# Side-chain replacements in a nanobody against an RNA-binding protein

Target, an RNA-binding protein: MCEATVYLGNGGEEKEIMRDVVLVQPEDDAWLLVSLLGEQKLVRGTIKRLDFLKHTVHLSQPQETAVES

Starting nanobody, numbered sequentially along the chain: QVQLQESGGGLVQAGGSLTLSCAVSGLTSSIEMMGWFRQAPGKEREFVAAIRWRGGRTYYTDSVKGRFTISRDNAKNTVFLQMNSLKPEDTAVYYCAAYLGVYINLTNPEDSVDYWGQGTQVTVSS

Computed backbone of the complex, before any changes:
């Protein structure tokens, strides 16, 4: 099946944030992620890579969230 | 650290209105979303409403759509829940919640909450 796993990175480390994702949809300044079973998550970040062979989506955390100066 | 203090709860007759306030202090620049939850006696805490800090997009549980409105003030340090057309089943302790993470579980929104207020009682009499 064509479900994807979505990861969120901050620098060099990535965290799996959702499995079995069938929809990645823009929603304002974020992405709405919907799984095969209807779970929904909202994530603010930049898409860095889509790997159709591995069925993965890689997001990067926004810089203004990571830096407070 | 973020600190949340609810106010505005009380006793109101069915069909009446009430406005809850949540004063937000501390490191507020990291907030992604604010929300309201409620817990009736003998029941699990349930999601009521949420507002995105950026852009102001709102989310509501179905039982309150058209009756409740979540908003924030111009200074953006206070979140409100306007409750109209109140019913006895709206009786609960209402909690303010803050979300600081860049990802939020919309299907189970309680799972993503980072900070809770102490709660304010709302009682709706017939």
């Amino acid at each position: 099946m064509c479900e994807a796993t979505v990861y969120l990175g901050n620098g060099g480390e990535e965290k799996e944030i959702m499995r079995d994702v069938v929809l990645v949809q823009p929603e304002d300044d974020a992405w709405l992620l919907v799984s095969l079973l209807g779970e929904q998550k909202l994530v603010r970040g930049t898409i860095k890579r889509l790997d159709f062979l591995k069925h993965t989506v890689h997001l990067s955390q926004p810089q203004e969230t990571a830096v407070e100066s | 650290q973020v600190q949340l203090q609810e106010s505005g709860g009380g006793l109101v007759q069915a069909g009446g209105s009430l406005t809850l306030s949540c004063a937000v202090s501390g490191l507020t620049s990291s907030i992604e979303m604010m929300g309201w939850f409620r817990q009736a006696p003998g029941k699990e805490r349930e999601f009521v409403a949420a507002i995105r800090w950026r852009g102001g997009r709102t989310y509501y549980t179905d039982s309150v759509k058209g009756r409740f409105t979540i908003s924030r003030d111009n200074a953006k340090n206070t979140v409100f829940l306007q409750m109209n057309s109140l019913k006895p089943e709206d009786t609960a302790v209402y909690y303010c919640a803050a979300y600081l993470g860049v990802y939020i579980n919309l299907t189970n929104p309680e799972d993503s909450v980072d900070y809770w207020g102490q709660g304010t009682q709302v009682t709706v009499s017939s």

All structures and binding effects here are computed rather than measured, so they may be mistaken.

## R54Y

In the nanobody's CDR2, R54 formed a salt bridge with target E64 and lay against target R44 despite their like charges. The tyrosine mutant ranked worse than the starting design. Y54 only grazed target D29, apparently too little to make up for the lost contacts.

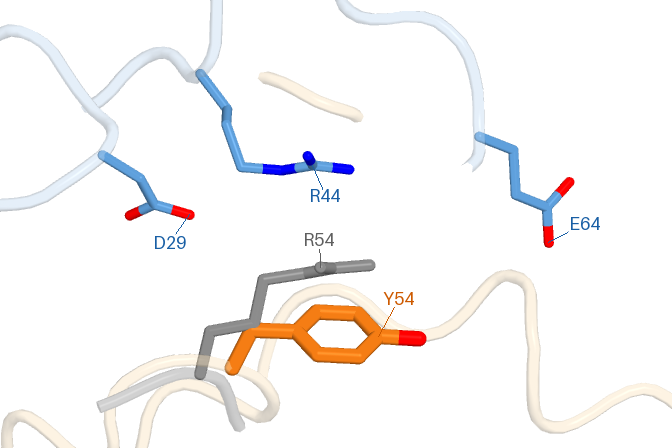
R54Y near target D29, R44 and E64, with the old side chain gray, the new one orange and target residues blue. Only one of the repeated predictions is pictured each time, with dashes for its possible hydrogen bonds; the description keeps to bonds found in a majority of the models.

## L27R

L27, in CDR1, had no consistent contact with the target. Replacing it with arginine was predicted to be harmless, with no real gain. R27 found no lasting partner either, which probably explains the indifference, although a few contacts shifted elsewhere.

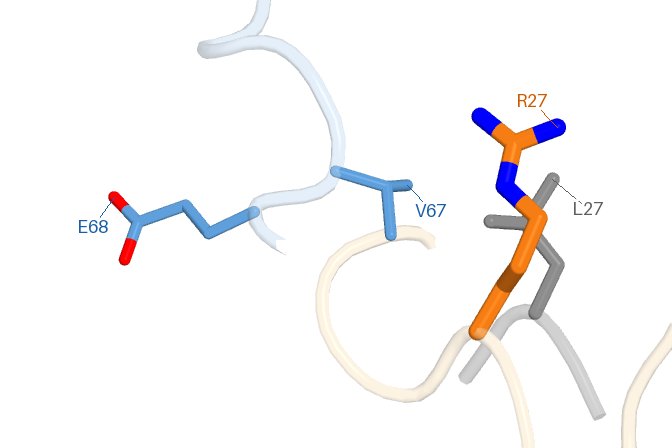
L27R with target V67 and E68.

## T107S

T107, in CDR3, rested against target E39 and hydrogen-bonded to the backbone of target Q40, including through its own backbone. With serine, the mutant ranked about level with the starting design. S107 preserved all these interactions, suggesting that threonine's methyl group was dispensable.

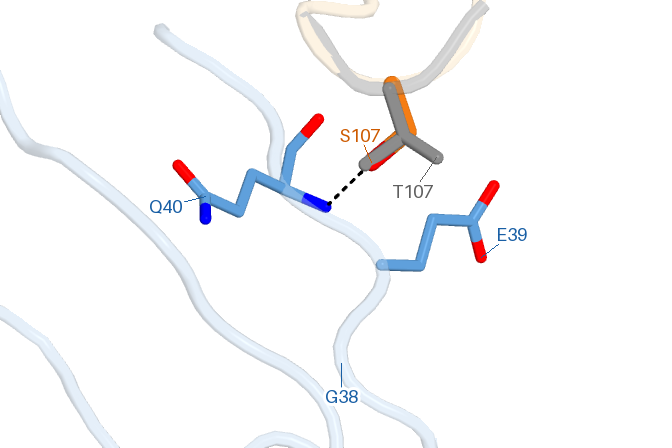
T107S with target G38, E39 and Q40.

## R52E

R52 of CDR2 made a salt bridge with target D29 and leaned on target L42, close to the positive R44. Glutamate here was predicted to impair binding severely. The mutant had no reliable bound arrangement to inspect, but the reversal plausibly turned attraction to D29 into repulsion.

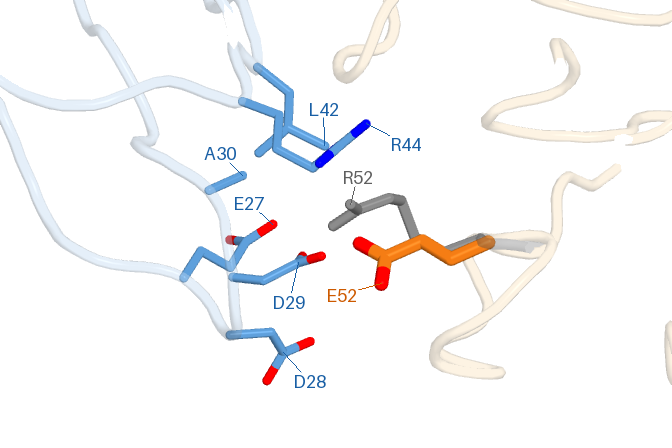
R52E, overlaid on the earlier design's pose, with target E27, D28, D29, A30, L42 and R44.

## R52Y and V102T

This mutant changed both R52, the partner of target D29, and CDR3's V102, which paired backbones with target R44 and touched target Q61 and T65. It ranked far worse, and the complex could not be modelled with confidence. Losing the salt bridge may have been enough, but the polar threonine could also have contributed.

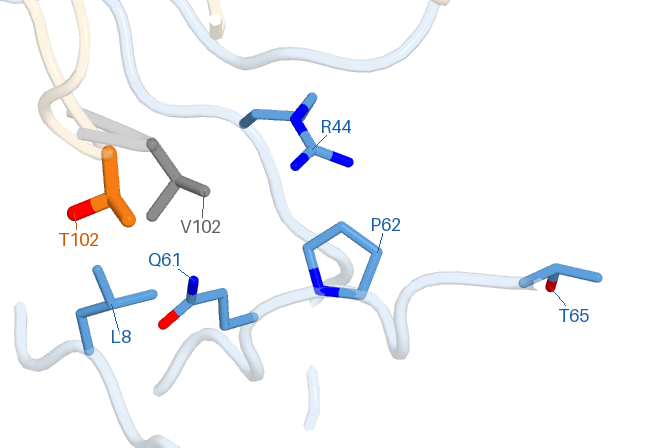
V102T with target L8, R44, Q61, P62 and T65.

## I104M and L106H

In CDR3, I104 and L106 formed backbone hydrogen bonds with target L42 and Q40 respectively, and L106 also nestled against target Q40, K41 and L42. The double replacement was predicted to be very harmful. No dependable pose emerged. Methionine is less inclined to form strands than isoleucine, and histidine is more polar than leucine, so either might have unsettled this pairing.

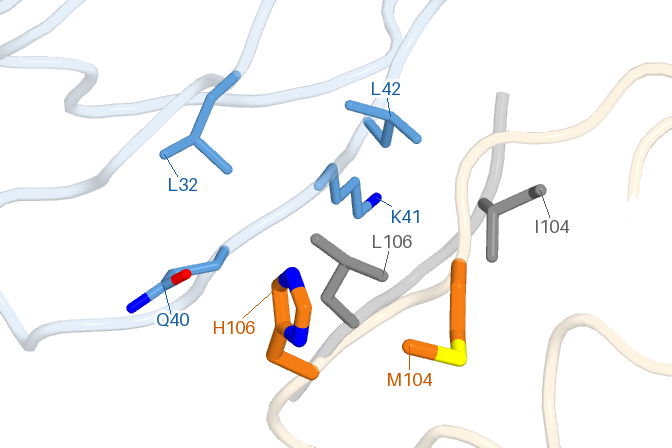
I104M and L106H, overlaid on the earlier design's pose, with target L32, Q40, K41 and L42.

## G101S

G101 sat in CDR3 just before the segment that paired with the target, without a stable contact of its own. The serine mutant was predicted to bind better and became the running best. S101 made no stable contact either, so contacts did not explain the gain. Serine may have restricted the loop's flexibility.

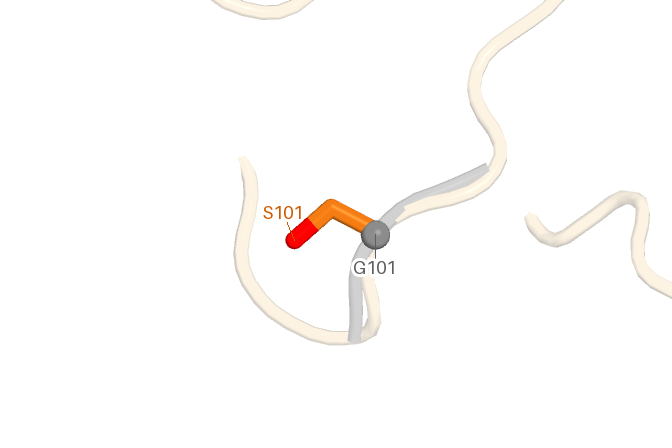
G101S, with no target residue near enough to be drawn.

## N105E

In the running best, CDR3's N105 only brushed target E39, Q40 and K41. Glutamate ranked far worse. E105 pressed against E39 and K41, bringing its negative charge close to that of E39, and the likely repulsion seems to have outweighed any benefit from the lysine. Nanobody R57 also lost its salt bridge to target D28.

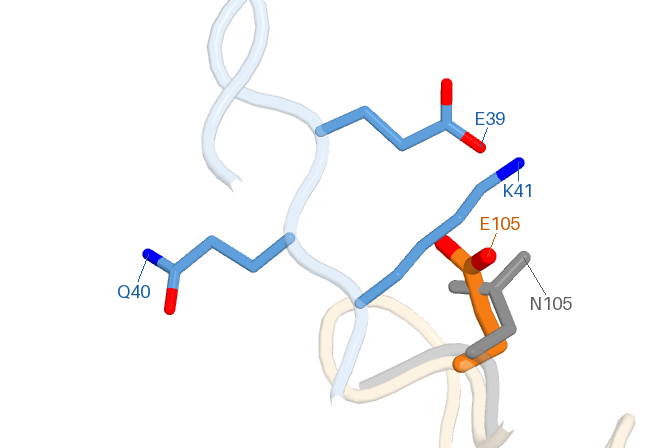
N105E with target E39, Q40 and K41.

## V102D

V102 was hydrogen-bonded to the backbone of target R44 and touched target Q61. Switching it to aspartate was predicted to weaken binding greatly. D102 touched target L8, formed a salt bridge with target K15 and made a backbone hydrogen bond to Q61, but the pairing with R44 disappeared. Keeping that pairing probably mattered more than the new contacts.

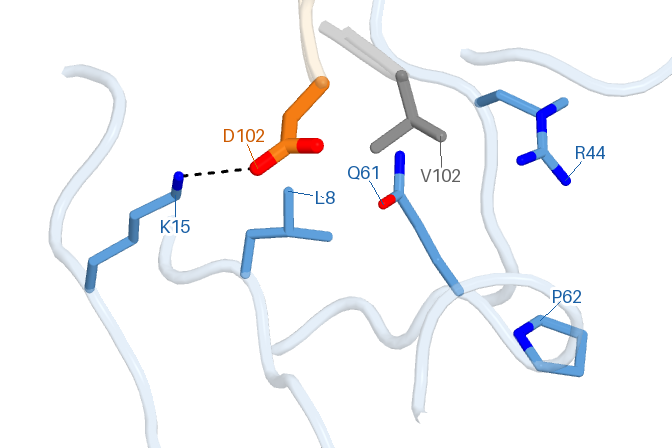
V102D with target L8, K15, R44, Q61 and P62.

## R54W

R54, still against target R44 and salt-bridged to target E64, was next changed to tryptophan. This mutant ranked far below the running best. Like tyrosine, W54 scarcely reached target D29, suggesting that a bulky ring found no useful fit among these charged residues.

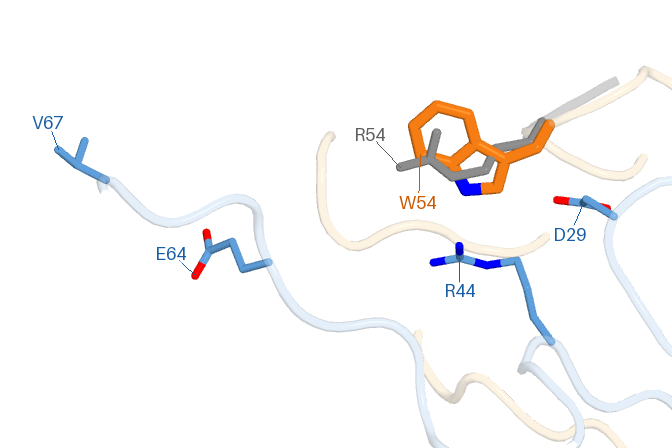
R54W with target D29, R44, E64 and V67.

## S29T and R57I

S29 in CDR1 had no regular target partner, whereas R57 in CDR2 formed salt bridges with target E27 and D28. Together, the replacements were predicted to be harmful. T29 remained unengaged, and I57 merely touched D28. The missing salt bridges were the likelier cause, though neither change was tested alone.

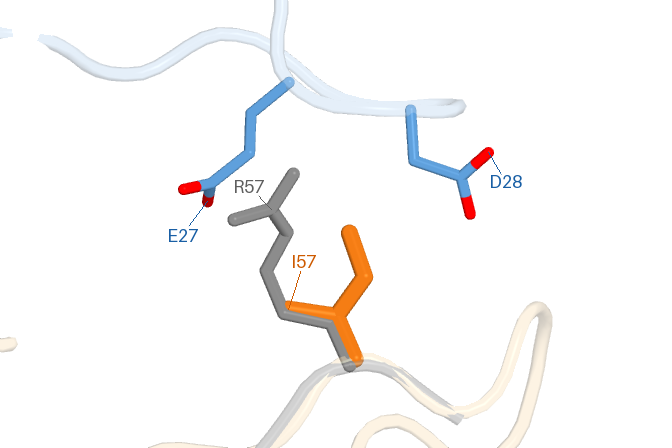
R57I with target E27 and D28.

## R52P

Here proline replaced R52, which had engaged target D29 and L42. The mutant was predicted to bind much worse. P52 made no lasting target contact, and nanobody Y59 lost its hydrogen bond to target E27. Proline may have distorted CDR2, but every mutant at position 52 fared badly, which pointed to a need for arginine's charge and reach.

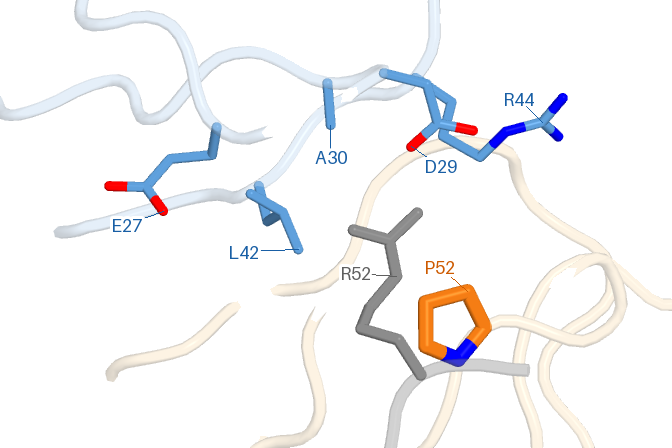
R52P with target E27, D29, A30, L42 and R44.

## T107K

T107, hydrogen-bonded to the backbone of target Q40, was replaced with lysine. The result ranked far worse. K107 lay against target E39 and Q40 without forming a salt bridge, and the hydrogen bonds to Q40 were gone. Since serine had been tolerated, the position seemed to need a small hydroxyl-bearing side chain.

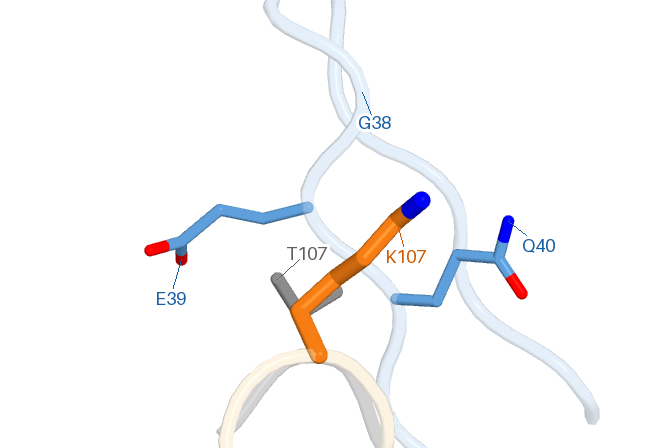
T107K with target G38, E39 and Q40.

## S29V and R54N

This mutant combined changes at S29, which lacked a steady contact, and R54, which touched target R44 and E64. The pair was predicted to improve binding and joined G101S in the running best.

N54 hydrogen-bonded to target D29. V29 only skimmed target V67, but neighbouring nanobody T28 gained a backbone hydrogen bond with V67. Unlike the aromatic rings, asparagine found a polar partner while removing the positive charge beside R44. Either replacement, or both, could have produced the gain.

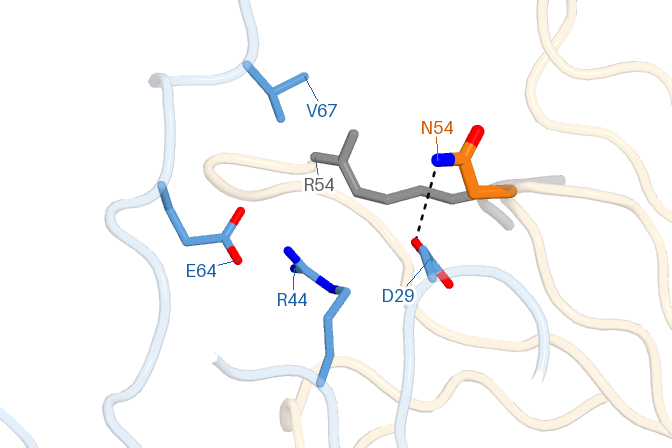
R54N with target D29, R44, E64 and V67.

## S30T and Y103R

S30 in CDR1 lightly touched target E64, T65 and V67, while Y103 in CDR3 covered target L8, I17 and V43. Replacing both was predicted to be strongly harmful, and no trustworthy pose was found. A charged arginine on that hydrophobic patch was the likelier culprit, although a contribution from S30T could not be excluded.

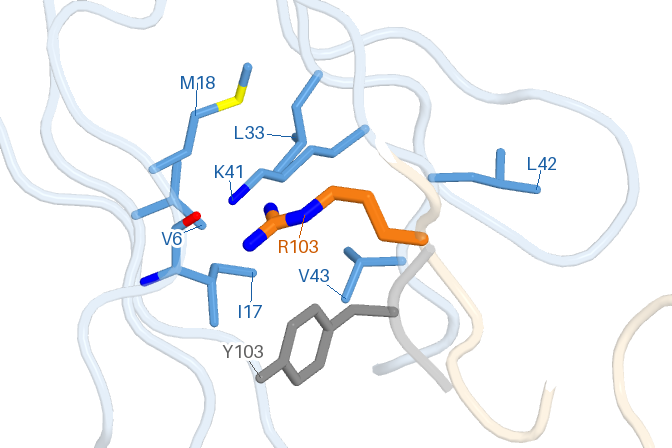
Y103R, overlaid on the earlier design's pose, with target V6, I17, M18, L33, K41, L42 and V43.

## E32R

CDR1's E32 lay against target R44 in a salt bridge, with the negative target E64 nearby. The arginine mutant ranked far worse and could not be placed on the target with confidence. Presumably, trading attraction to R44 for repulsion cost more than E64 could repay.

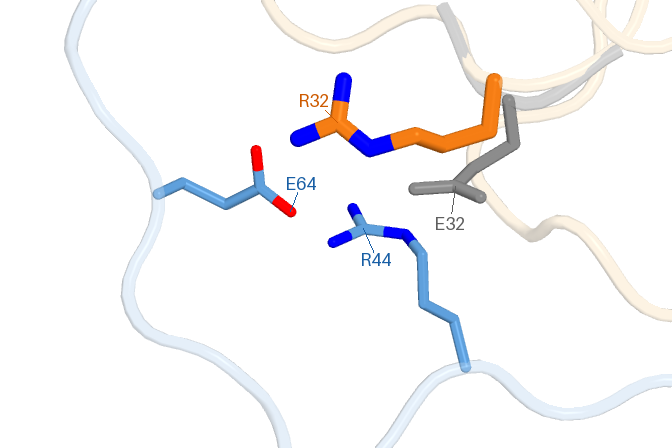
E32R, overlaid on the earlier design's pose, with target R44 and E64.

## Y103V

Y103, resting on target L8, I17 and V43, was shortened to valine. This replacement was predicted to be helpful and was carried into the running best. V103 kept the contacts with I17 and V43 but no longer reached L8. Contacts alone did not explain the gain, though a compact, strand-favoring hydrophobic residue may have suited the paired backbones better.

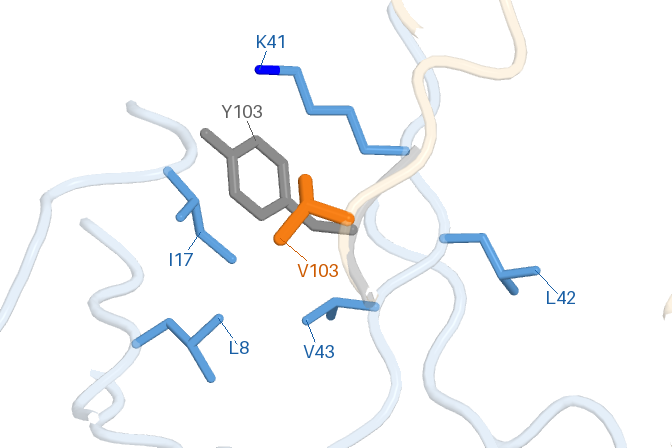
Y103V with target L8, I17, K41, L42 and V43.

## Y59P

Y59 in CDR2 hydrogen-bonded to target E27. With proline there, the mutant ranked worse than the running best. P59 had no persistent contact, and nanobody R57 lost its salt bridge to target D28. The missing hydroxyl and a disturbed backbone could both have loosened the hold on this acidic patch.

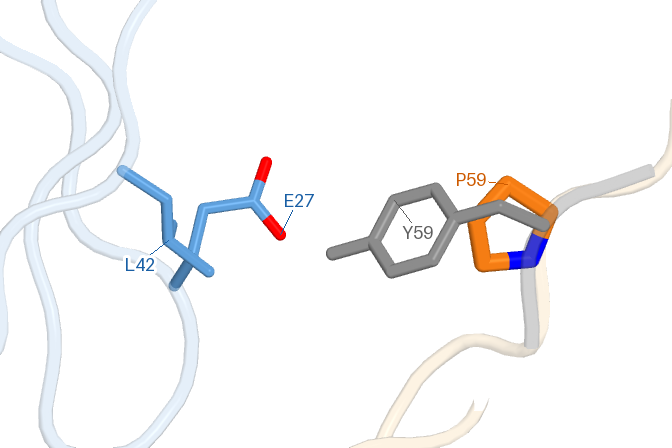
Y59P with target E27 and L42.

## The final design and what the predictions favor

The best design overall carried S29V, R54N, G101S and Y103V. It ranked far better than the start and had a confidently modelled interface.

Final nanobody: QVQLQESGGGLVQAGGSLTLSCAVSGLTVSIEMMGWFRQAPGKEREFVAAIRWNGGRTYYTDSVKGRFTISRDNAKNTVFLQMNSLKPEDTAVYYCAAYLSVVINLTNPEDSVDYWGQGTQVTVSS

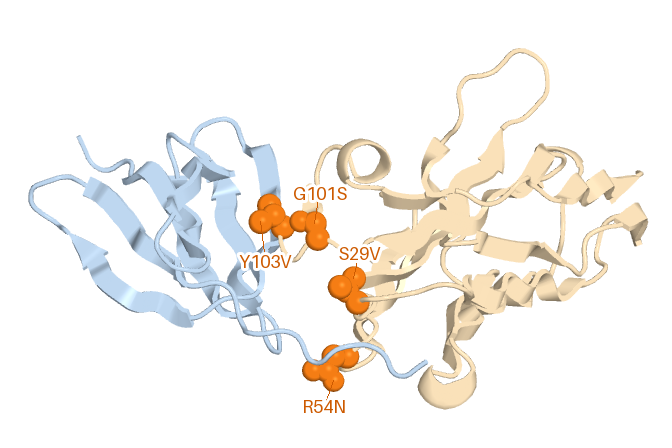
The final complex, with the target pale blue, the nanobody pale orange and the side chains that differ from the start as orange spheres.

The predictions favored a CDR3 lying along the target's strand, with nanobody V102, I104, L106 and T107 making backbone hydrogen bonds to target R44, L42 and Q40. They supported keeping hydrophobic residues at 102, 104 and 106, although 104 and 106 were only changed together. Position 103 did best with a compact hydrophobic side chain against target I17 and V43, and 107 with threonine or serine. Serine was preferred to glycine just before this segment, at 101.

Around that strand, the predictions favored matched charges: nanobody E32 against target R44, R52 against target D29, and probably R57 against target E27 and D28, with Y59 hydrogen-bonding to E27. A small polar N54 facing D29 was favored in combination with V29.

The changes to avoid, by these predictions, were charge reversals at nanobody 32 or 52, acidic residues at 102 or 105, lysine at 107, aromatic rings at 54, proline at 52 or 59, and probably arginine at 103.